Side-chain edits in an antibody Fv against Hfq

The starting design is an antibody Fv modelled on Hfq, a bacterial RNA-binding protein, where it sits across a helix and the neighbouring strands.

Target sequence: MAKSQINVQDQFLNKVRKEKIWVNVQLTTGKELEGYITSFDNFSLILKSSTDQLIYKHAISCISPYDKTGKFQTFEEKPGT

Starting design: VH: EVQLLESGGGLVQPGGSLRLSCAASGFTFRFSTMSWVRQAPGKGLEWVSTINASGRFTYYADSVQGRFTISRDNSKNTLYLQMNSLRAEDTAVYYCAKFIELFDTDKRSYWGQGTLVTVSS VL: QSVLTQPPSASGTPGQRVTISCSGSSSKTEDLVFSWYQQLPGTAPKLLIYSNNFRPSGVPDRFSGSKSGTSASLAISGLRSEDEADYYCQGFDLFRFRHVFGGGTKLTVL

This is the structural model for those sequences.
């Protein structure tokens, strides 16, 4: 993986962690998890909701952050639903 | 071979409605975030909407918010765009696209050939 | 209007190096992740650069991208006549999960 590619992932993960942005994590199995990202390294992240879960990055297909601005989006799922 | 094939474009009067479809093949559609991008004649590209792989999260450009609805049917490998309350400024070629996701292992972007929507009285 | 500004045109002669700028209009564009597309007349866009400076498979290394603050740049070295096309930058807002395209640059090869 190119050095700049890793930096962009870290940029994303650091920002959602620091700003405590609720995220949806879609796994390659199709299962979806939600929570806050509390820590991560090159291979994995910790997703916190009612429990902490370790998720390996190779098992992730997409991470979708909640839009904290509250603009007129058609999707307005709230954390904890 | 990857294919994205848009359909449903045509001529419609202002205030009318139109539904675009995009048939996908050659990649795992149900794991992919999908987008619509439009291009008015002689103009640049404009992002319209994005939907996540499960269809639970949708995102819209301000210019179409409240009028357009993106959806998908993963059992049919098909992406949709419902366009309501159409205006002359919605006249464009509409592309179905897959962008490279931040965590994707397949570092490819896919685009259809587009379908023309003309809004004119 | 787009928050990303590109020059409307650029030109060069075969063999030269040309750069195309993409300037963010405010501090809100500081967190964008940039991609670049080539569009030939009558065709769909083709990805040249993603994640600021990475080339997908099949794109020659004479195409390169960079980011500095709120601005991105596409460089094309060894300019060829088939490079005559429209070029678009695309910004991805990581928090709002929204995209924006620059207005496009028409590149003429003299």
């Amino acid at each position: 993986m190119a050095k700049s590619q890793i930096n962009v992932q870290d940029q994303f993960l650091n920002k959602v962690r620091k700003e405590k942005i609720w995220v949806n994590v879609q796994l390659t199995t199709g299962k979806e998890l939600e929570g806050y990202i509390t820590s991560f390294d090159n291979f994995s992240l910790i997703l916190k909701s009612s429990t902490d879960q370790l998720i390996y990055k190779h098992a992730i297909s997409c991470i979708s952050p909640y839009d904290k601005t509250g603009k007129f989006q058609t999707f307005e799922e709230k954390p904890g639903t | 071979e990857v294919q994205l094939l848009e359909s449903g474009g045509g001529l419609v009067q202002p205030g009318g409605s139109l539904r675009l479809s995009c048939a996908a093949s050659g990649f795992t559609f149900r794991f992919s975030t999908m987008s619509w991008v439009r291009q008015a004649p002689g103009k640049g590209l404009e992002w319209v909407s994005t939907i996540n792989a499960s269809g639970r999260f949708t995102y819209y450009a301000d210019s179409v918010q409240g009028r357009f609805t993106i959806s998908r049917d993963n059992s049919k490998n098909t992406l949709y765009l419902q366009m309501n309350s159409l205006r002359a400024e919605d006249t464009a070629v509409y592309y179905c696209a897959k962008f490279i996701e931040l965590f994707d292992t397949d570092k490819r972007s896919y685009w259809g050939q587009g379908t023309l929507v003309t809004v004119s009285s | 209007q787009s928050v990303l500004t590109q020059p409307p045109s650029a030109s060069g002669t075969p063999g030269q190096r040309v750069t195309i700028s993409c300037s963010g209009s405010s501090s809100k564009t500081e967190d964008l992740v940039f991609s670049w597309y080539q569009q030939l007349p009558g065709t769909a866009p083709k990805l040249l650069i993603y994640s600021n400076n990475f080339r997908p498979s099949g794109v020659p290394d004479r195409f390169s991208g960079s980011k500095s603050g709120t601005s991105a740049s596409l460089a094309i070295s060894g300019l060829r006549s088939e490079d005559e096309a429209d070029y678009y930058c695309q910004g991805f807002d990581l928090f709002r999960f929204r995209h924006v395209f620059g207005g496009g640059t028409k590149l003429t090869v003299l």

All structures and binding outcomes here are computed rather than measured. Numbering is sequential along each chain.

In CDR-H3, heavy-chain Leu102 and Phe103 lie against the target helix around Phe12, joined by light-chain Leu94. CDR-H2 covers the strands, with heavy-chain Phe57 on target Asn24 and Ser64. Salt bridges link heavy-chain Arg56 to target Glu32 and Glu34, and light-chain Asp31 to target Lys15. Each round edits the working design, meaning the best so far.

Round 1 changes heavy-chain Thr58 to Ile, and the variant is predicted to bind better than the start. Threonine has no lasting contact at this CDR-H2 position, while isoleucine grazes target Thr74 and Phe75. Its nonpolar surface may suit that edge, although heavy-chain Gln65 leaves target Phe72. The edit is kept.

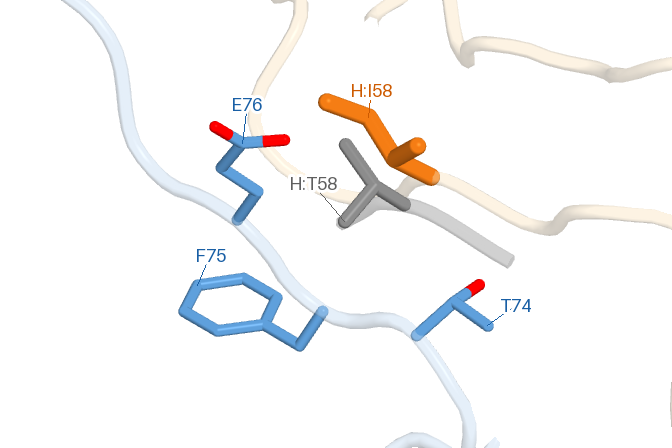
Heavy-chain Thr58 to Ile, with the old side chain gray, the new one orange, and target Thr74, Phe75 and Glu76 blue. Each close-up shows one of several predicted models, with close polar atoms joined by dashes; the text counts only contacts that most of the models share.

In round 2, heavy-chain Ile58 to Ser lowers predicted affinity relative to the working design. Small, polar serine loses the light contact with target Thr74 and Phe75, consistent with a preference for nonpolar bulk. Ile58 stays.

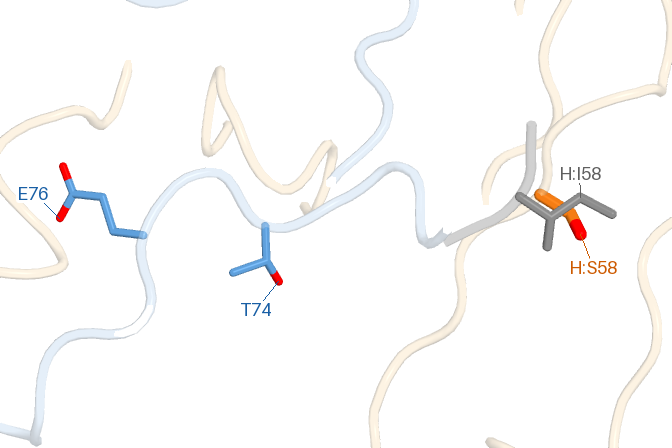
Heavy-chain Ile58 to Ser, near target Thr74 and Glu76.

In round 3, light-chain Phe54 to Tyr is neutral for modelled binding. This CDR-L2 phenylalanine rests on target Ala2, Ser4 and Gln5, while tyrosine keeps only Ala2. The hydroxyl brings no evident benefit, and the edit is dropped.

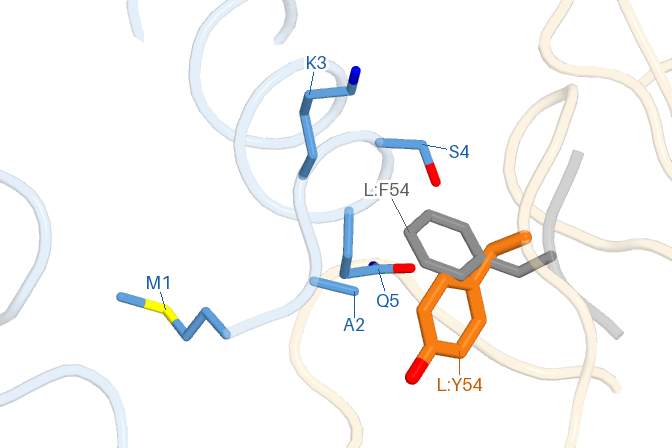
Light-chain Phe54 to Tyr, near target Ala2, Ser4 and Gln5.

Round 4 combines heavy-chain Phe57 to Val, Glu101 to Leu and Leu102 to Glu with light-chain Phe95 to Trp, and is predicted to perform worse than the working design. The pose moves, Val57 lacks the ring's contact with target Phe75, and Glu102 loses target Phe12, though Trp95 adds target Glu19. A charge beside the nonpolar helix face is a plausible cost, but no edit is isolated.

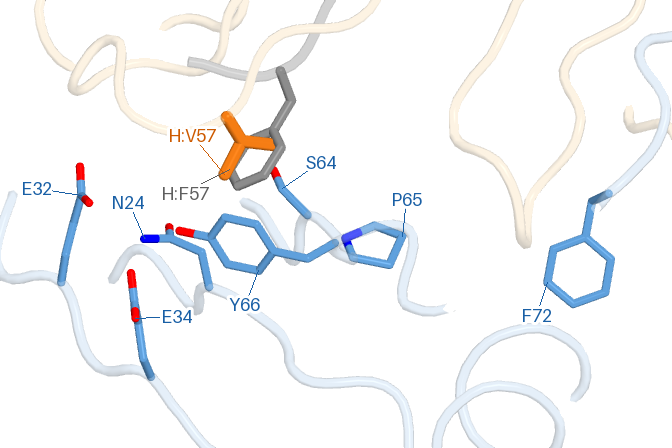
Heavy-chain Phe57 to Val, near target Asn24, Ser64 and Tyr66.

In round 5, following heavy-chain Leu102 to Tyr, computed affinity decreases. Leucine fits against target Val8 and Phe12 while its backbone hydrogen-bonds to target Gln5 and Gln9. The variant cannot be placed reliably, so crowding by the larger ring is only a guess.

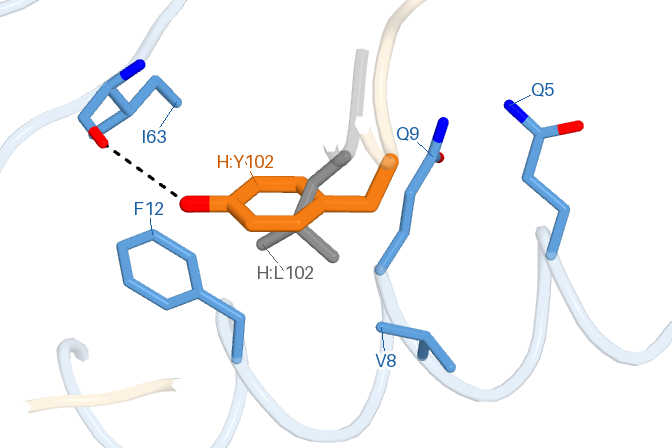
Heavy-chain Leu102 to Tyr, near target Val8, Gln9 and Phe12.

In round 6, heavy-chain Phe31 to Ile is strongly beneficial for predicted binding. This CDR-H1 residue still meets target Thr28 and gains a hydrogen bond from its backbone to target Gln26. The Fv shifts, and light-chain Phe97 reaches target Ser64. The smaller, branched side chain may let the whole interface settle better. Ile31 joins the working design.

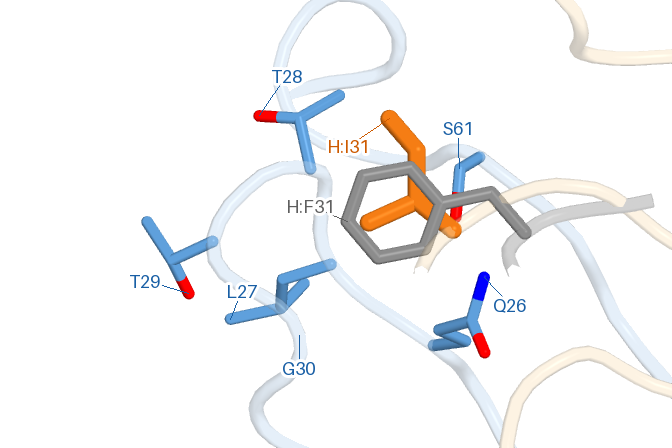
Heavy-chain Phe31 to Ile, near target Gln26 and Thr28.

Round 7 combines heavy-chain Arg30 to Lys, Ala53 to Tyr and Ser54 to Leu with light-chain Asn52 to Ser, and is predicted to perform far worse. Leucine cannot replace Ser54's hydrogen bond to target Glu32, and tyrosine adds bulk where Ala53 skims target Gln26. Either could matter, but there is no dependable pose to check.

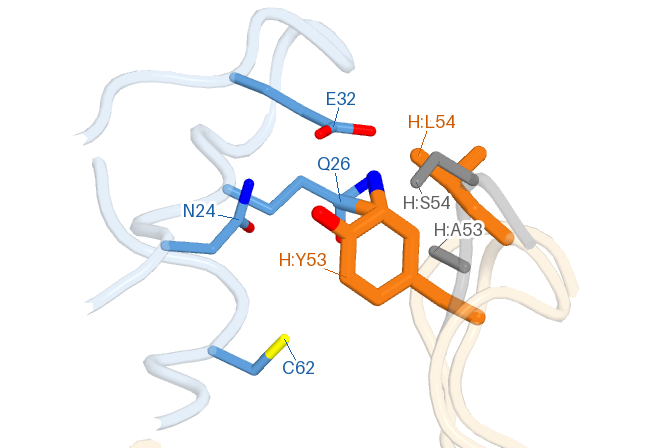
Heavy-chain Ala53 to Tyr and Ser54 to Leu, near target Gln26 and Glu32.

Round 8 takes heavy-chain Ile58 to Thr with light-chain Leu94 to Ile, Arg96 to Thr and Phe97 to Trp, and expected affinity falls sharply. In CDR-L3, Trp97 trades target Phe12 for Cys62, and Ile94 loses target Gln11. Heavy-chain Ile31 also leaves target Thr28. A looser hold on the helix may contribute, as may undoing round 1.

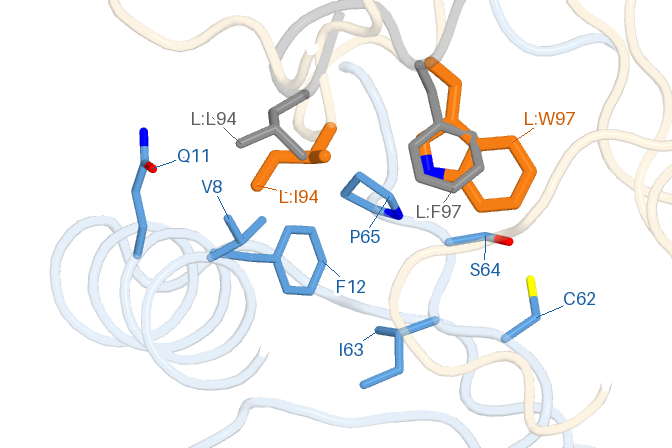
Light-chain Phe97 to Trp and Leu94 to Ile, near target Gln11, Phe12 and Cys62.

In round 9, heavy-chain Asn52 to Leu, Phe99 to Leu and Lys107 to Pro, with light-chain Arg96 to Thr, are very detrimental to modelled binding. Leu52 gains target Cys62 and Thr96 gains target Gly70, but light-chain Ser51 loses its hydrogen bond to target Gln5, and light-chain Phe97 leaves target Phe12. Heavy-chain positions 99 and 107 make little or no contact, so their edits may act by reshaping CDR-H3.

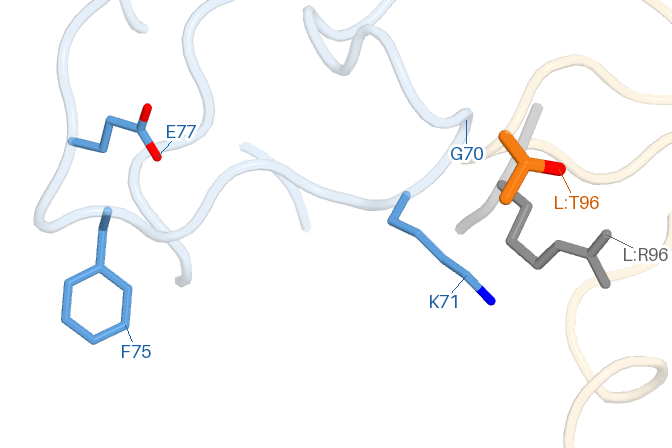
Light-chain Arg96 to Thr, near target Gly70 and Lys71.

Round 10 tests heavy-chain Phe57 to Val alone, and the variant is predicted to bind far worse than the working design. Valine keeps target Asn24 and Tyr66 but loses Ser64. Backbone hydrogen bonds from heavy-chain Ile31 to target Gln26 and heavy-chain Leu102 to target Gln5 also vanish. The broad ring probably braces the Fv across the strands in a way that valine cannot.

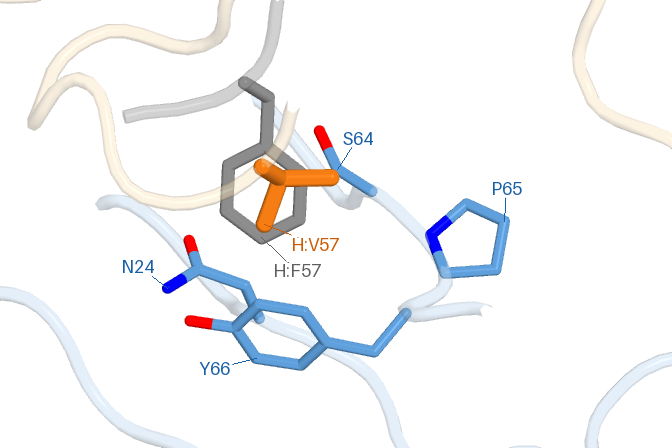
Heavy-chain Phe57 to Val, near target Asn24, Ser64, Pro65 and Tyr66.

Round 11 joins heavy-chain Ile31 to Gly, Ala53 to Pro and Ile100 to Pro with light-chain Arg98 to Lys, and computed affinity decreases. Gly31 gives up target Thr28, and its backbone bonds to target Ser61 instead of Gln26. Pro53 meets target Gln26 and Cys62, but the shifted Fv loses hydrogen bonds to target Ser4 and Gln5. Glycine and proline alter backbone flexibility, which may explain such distant effects.

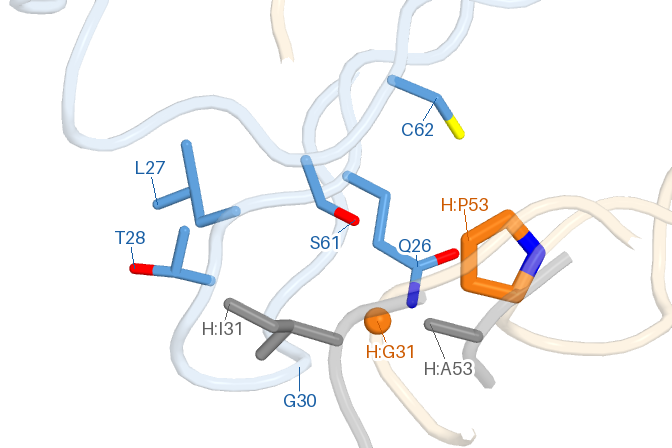
Heavy-chain Ile31 to Gly and Ala53 to Pro, near target Gln26, Thr28 and Ser61.

In round 12, light-chain Ser51 to Glu, Arg96 to Val, Phe97 to Ile and Arg98 to Asn are together detrimental to predicted binding. Glu51 lacks serine's hydrogen bond to target Gln5, and Ile97 keeps target Pro65 but not Phe12 or Ser64. The pose changes, and heavy-chain Leu102 loses its backbone bonds to the helix. Poorer contact with that helix is a likely cause.

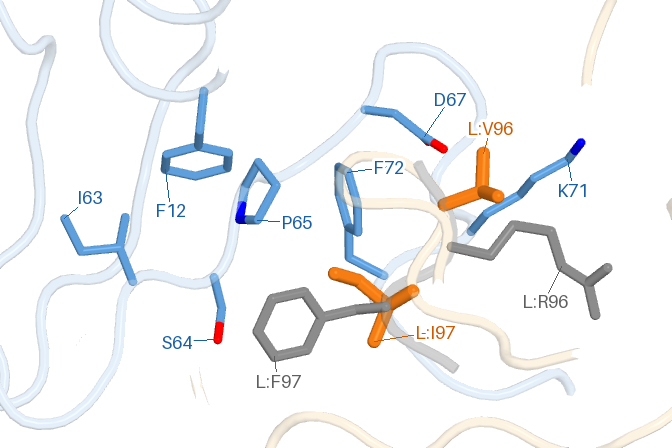
Light-chain Phe97 to Ile and Arg96 to Val, near target Phe12, Pro65 and Lys71.

Round 13 isolates light-chain Leu94 to Ile, which is predicted to perform on par with the working design. Both isomers lie against target Gln11 and Phe12, so this edit alone is unlikely to explain round 8. It is not adopted here.

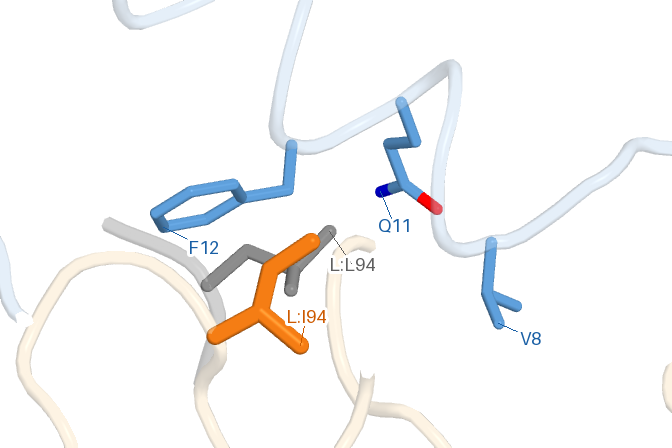
Light-chain Leu94 to Ile, near target Val8, Gln11 and Phe12.

In round 14, after heavy-chain Asp104 to Leu, modelled affinity is maintained. This CDR-H3 leucine rests on target Ser61, which aspartate only brushes, while heavy-chain Ile31 loses its bond to target Gln26. The changes may cancel or simply matter little, and Asp104 stays.

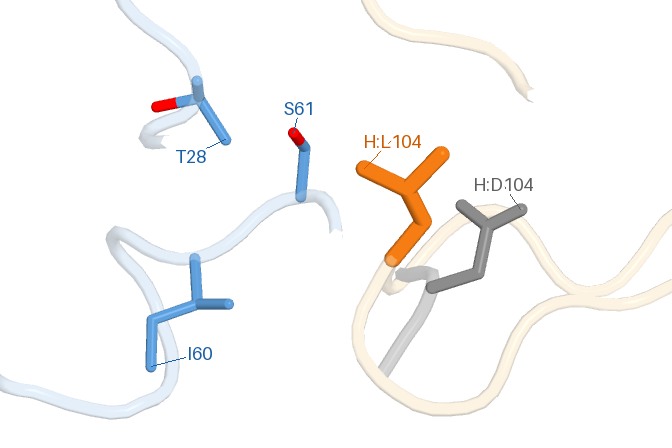
Heavy-chain Asp104 to Leu, near target Ile60 and Ser61.

In round 15, light-chain Phe54 to Leu, Leu94 to Ile, Arg96 to Thr and Arg98 to Leu are beneficial for predicted binding. Phe54 by now touches only target Ala2, whereas leucine also reaches Ser4 and Gln5. Position 94 keeps its partners, and 96 and 98 have no stable ones before or after. Light-chain Phe97 gains target Ile63. Flexible leucine may fit the start of the helix better, but the credit belongs to the set, and all four are kept. Heavy-chain Ile31 loses its bond to target Gln26, which therefore seems dispensable.

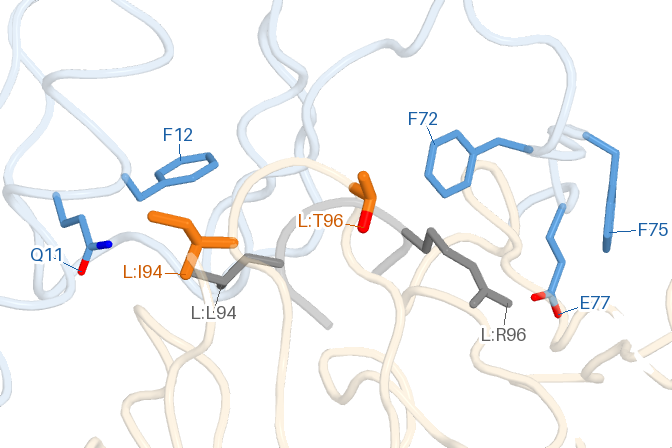
Light-chain Leu94 to Ile and Arg96 to Thr, near target Gln11, Phe12 and Phe75.

Round 16 changes heavy-chain Leu102 to Arg, and the variant is predicted to bind far worse than the new working design. Arginine retains target Val8 and Phe12 and even adds hydrogen bonds to target Gln5 and the Ile63 backbone. The contacts do not explain the loss, but the cost of burying a charge in a nonpolar site might.

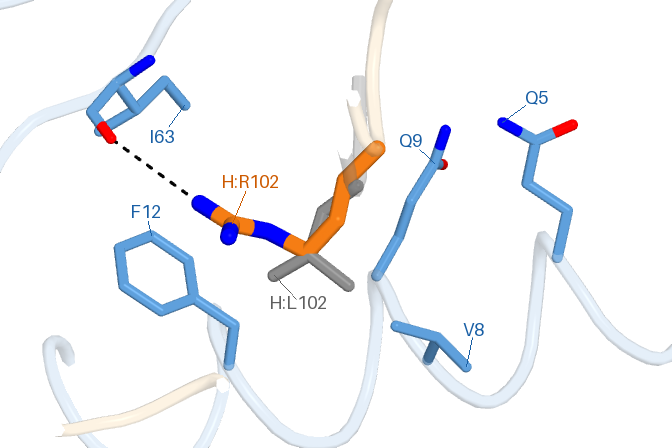
Heavy-chain Leu102 to Arg, near target Val8, Phe12 and Ile63.

In round 17, following heavy-chain Asp104 to Asn, expected affinity holds steady. Asparagine skims target Ile60 as well as Ser61, and heavy-chain Ser54 loses its bond to target Glu32. As with leucine, the negative charge appears unnecessary. The working design is unchanged.

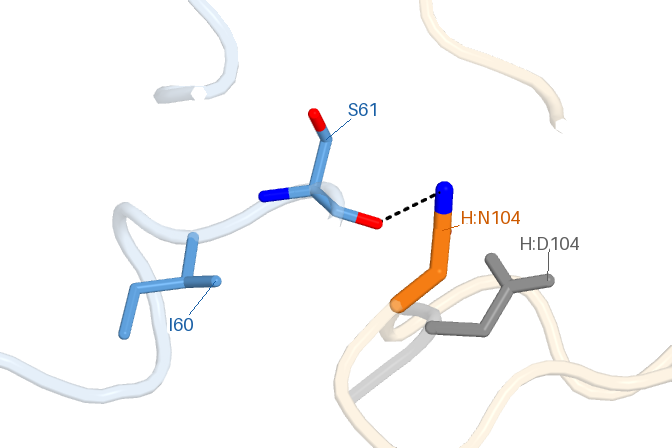
Heavy-chain Asp104 to Asn, near target Ile60 and Ser61.

In round 18, heavy-chain Arg56 to Lys, Ile58 to Thr and Asp104 to Ser, with light-chain Asp31 to Asn, are neutral for computed binding. Lys56 keeps the salt bridges to target Glu32 and Glu34 but loses a hydrogen bond to Tyr66, and Ser104 remains peripheral. Thr58 leaves target Phe75, and Asn31 forfeits the bridge to target Lys15. In the altered pose, light-chain Val3 and Lys28 reach target Phe75, perhaps compensating. These edits are not kept.

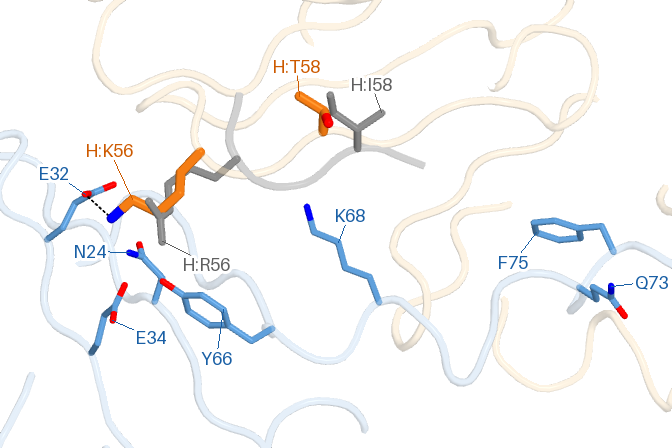
Heavy-chain Arg56 to Lys and Ile58 to Thr, near target Glu32, Glu34 and Phe75.

The best design overall is that of round 15, predicted to bind far better than the start. It carries heavy-chain Ile31 and Ile58 with light-chain Leu54, Ile94, Thr96 and Leu98.

Final design: VH: EVQLLESGGGLVQPGGSLRLSCAASGFTFRISTMSWVRQAPGKGLEWVSTINASGRFIYYADSVQGRFTISRDNSKNTLYLQMNSLRAEDTAVYYCAKFIELFDTDKRSYWGQGTLVTVSS VL: QSVLTQPPSASGTPGQRVTISCSGSSSKTEDLVFSWYQQLPGTAPKLLIYSNNLRPSGVPDRFSGSKSGTSASLAISGLRSEDEADYYCQGFDIFTFLHVFGGGTKLTVL

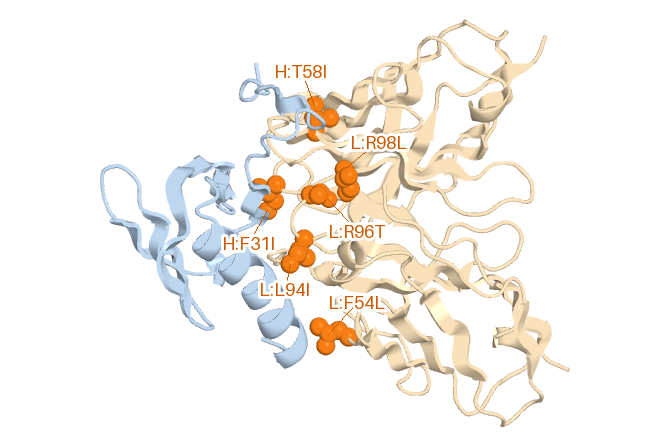
The final complex, with the target pale blue, the binder pale orange and side chains that differ from the start as orange spheres.

The predictions favor a nonpolar core around target Phe12, built from heavy-chain Leu102 and Phe103, light-chain Phe97, and leucine or isoleucine at light-chain 94. Across the strands they favor an aromatic ring at heavy-chain 57, while a positive residue at heavy-chain 56 pairs with target Glu32 and Glu34. Aliphatic side chains suit the edges: isoleucine at heavy-chain 31 and 58, and possibly leucine at light-chain 54. Heavy-chain 104 tolerates varied chemistry.

They disfavor charge or a large ring at heavy-chain 102 and valine at heavy-chain 57. Less certainly, because the evidence comes from combined edits, they disfavor replacing light-chain Phe97, adding bulk at heavy-chain 53 and 54, or putting proline into CDR-H3.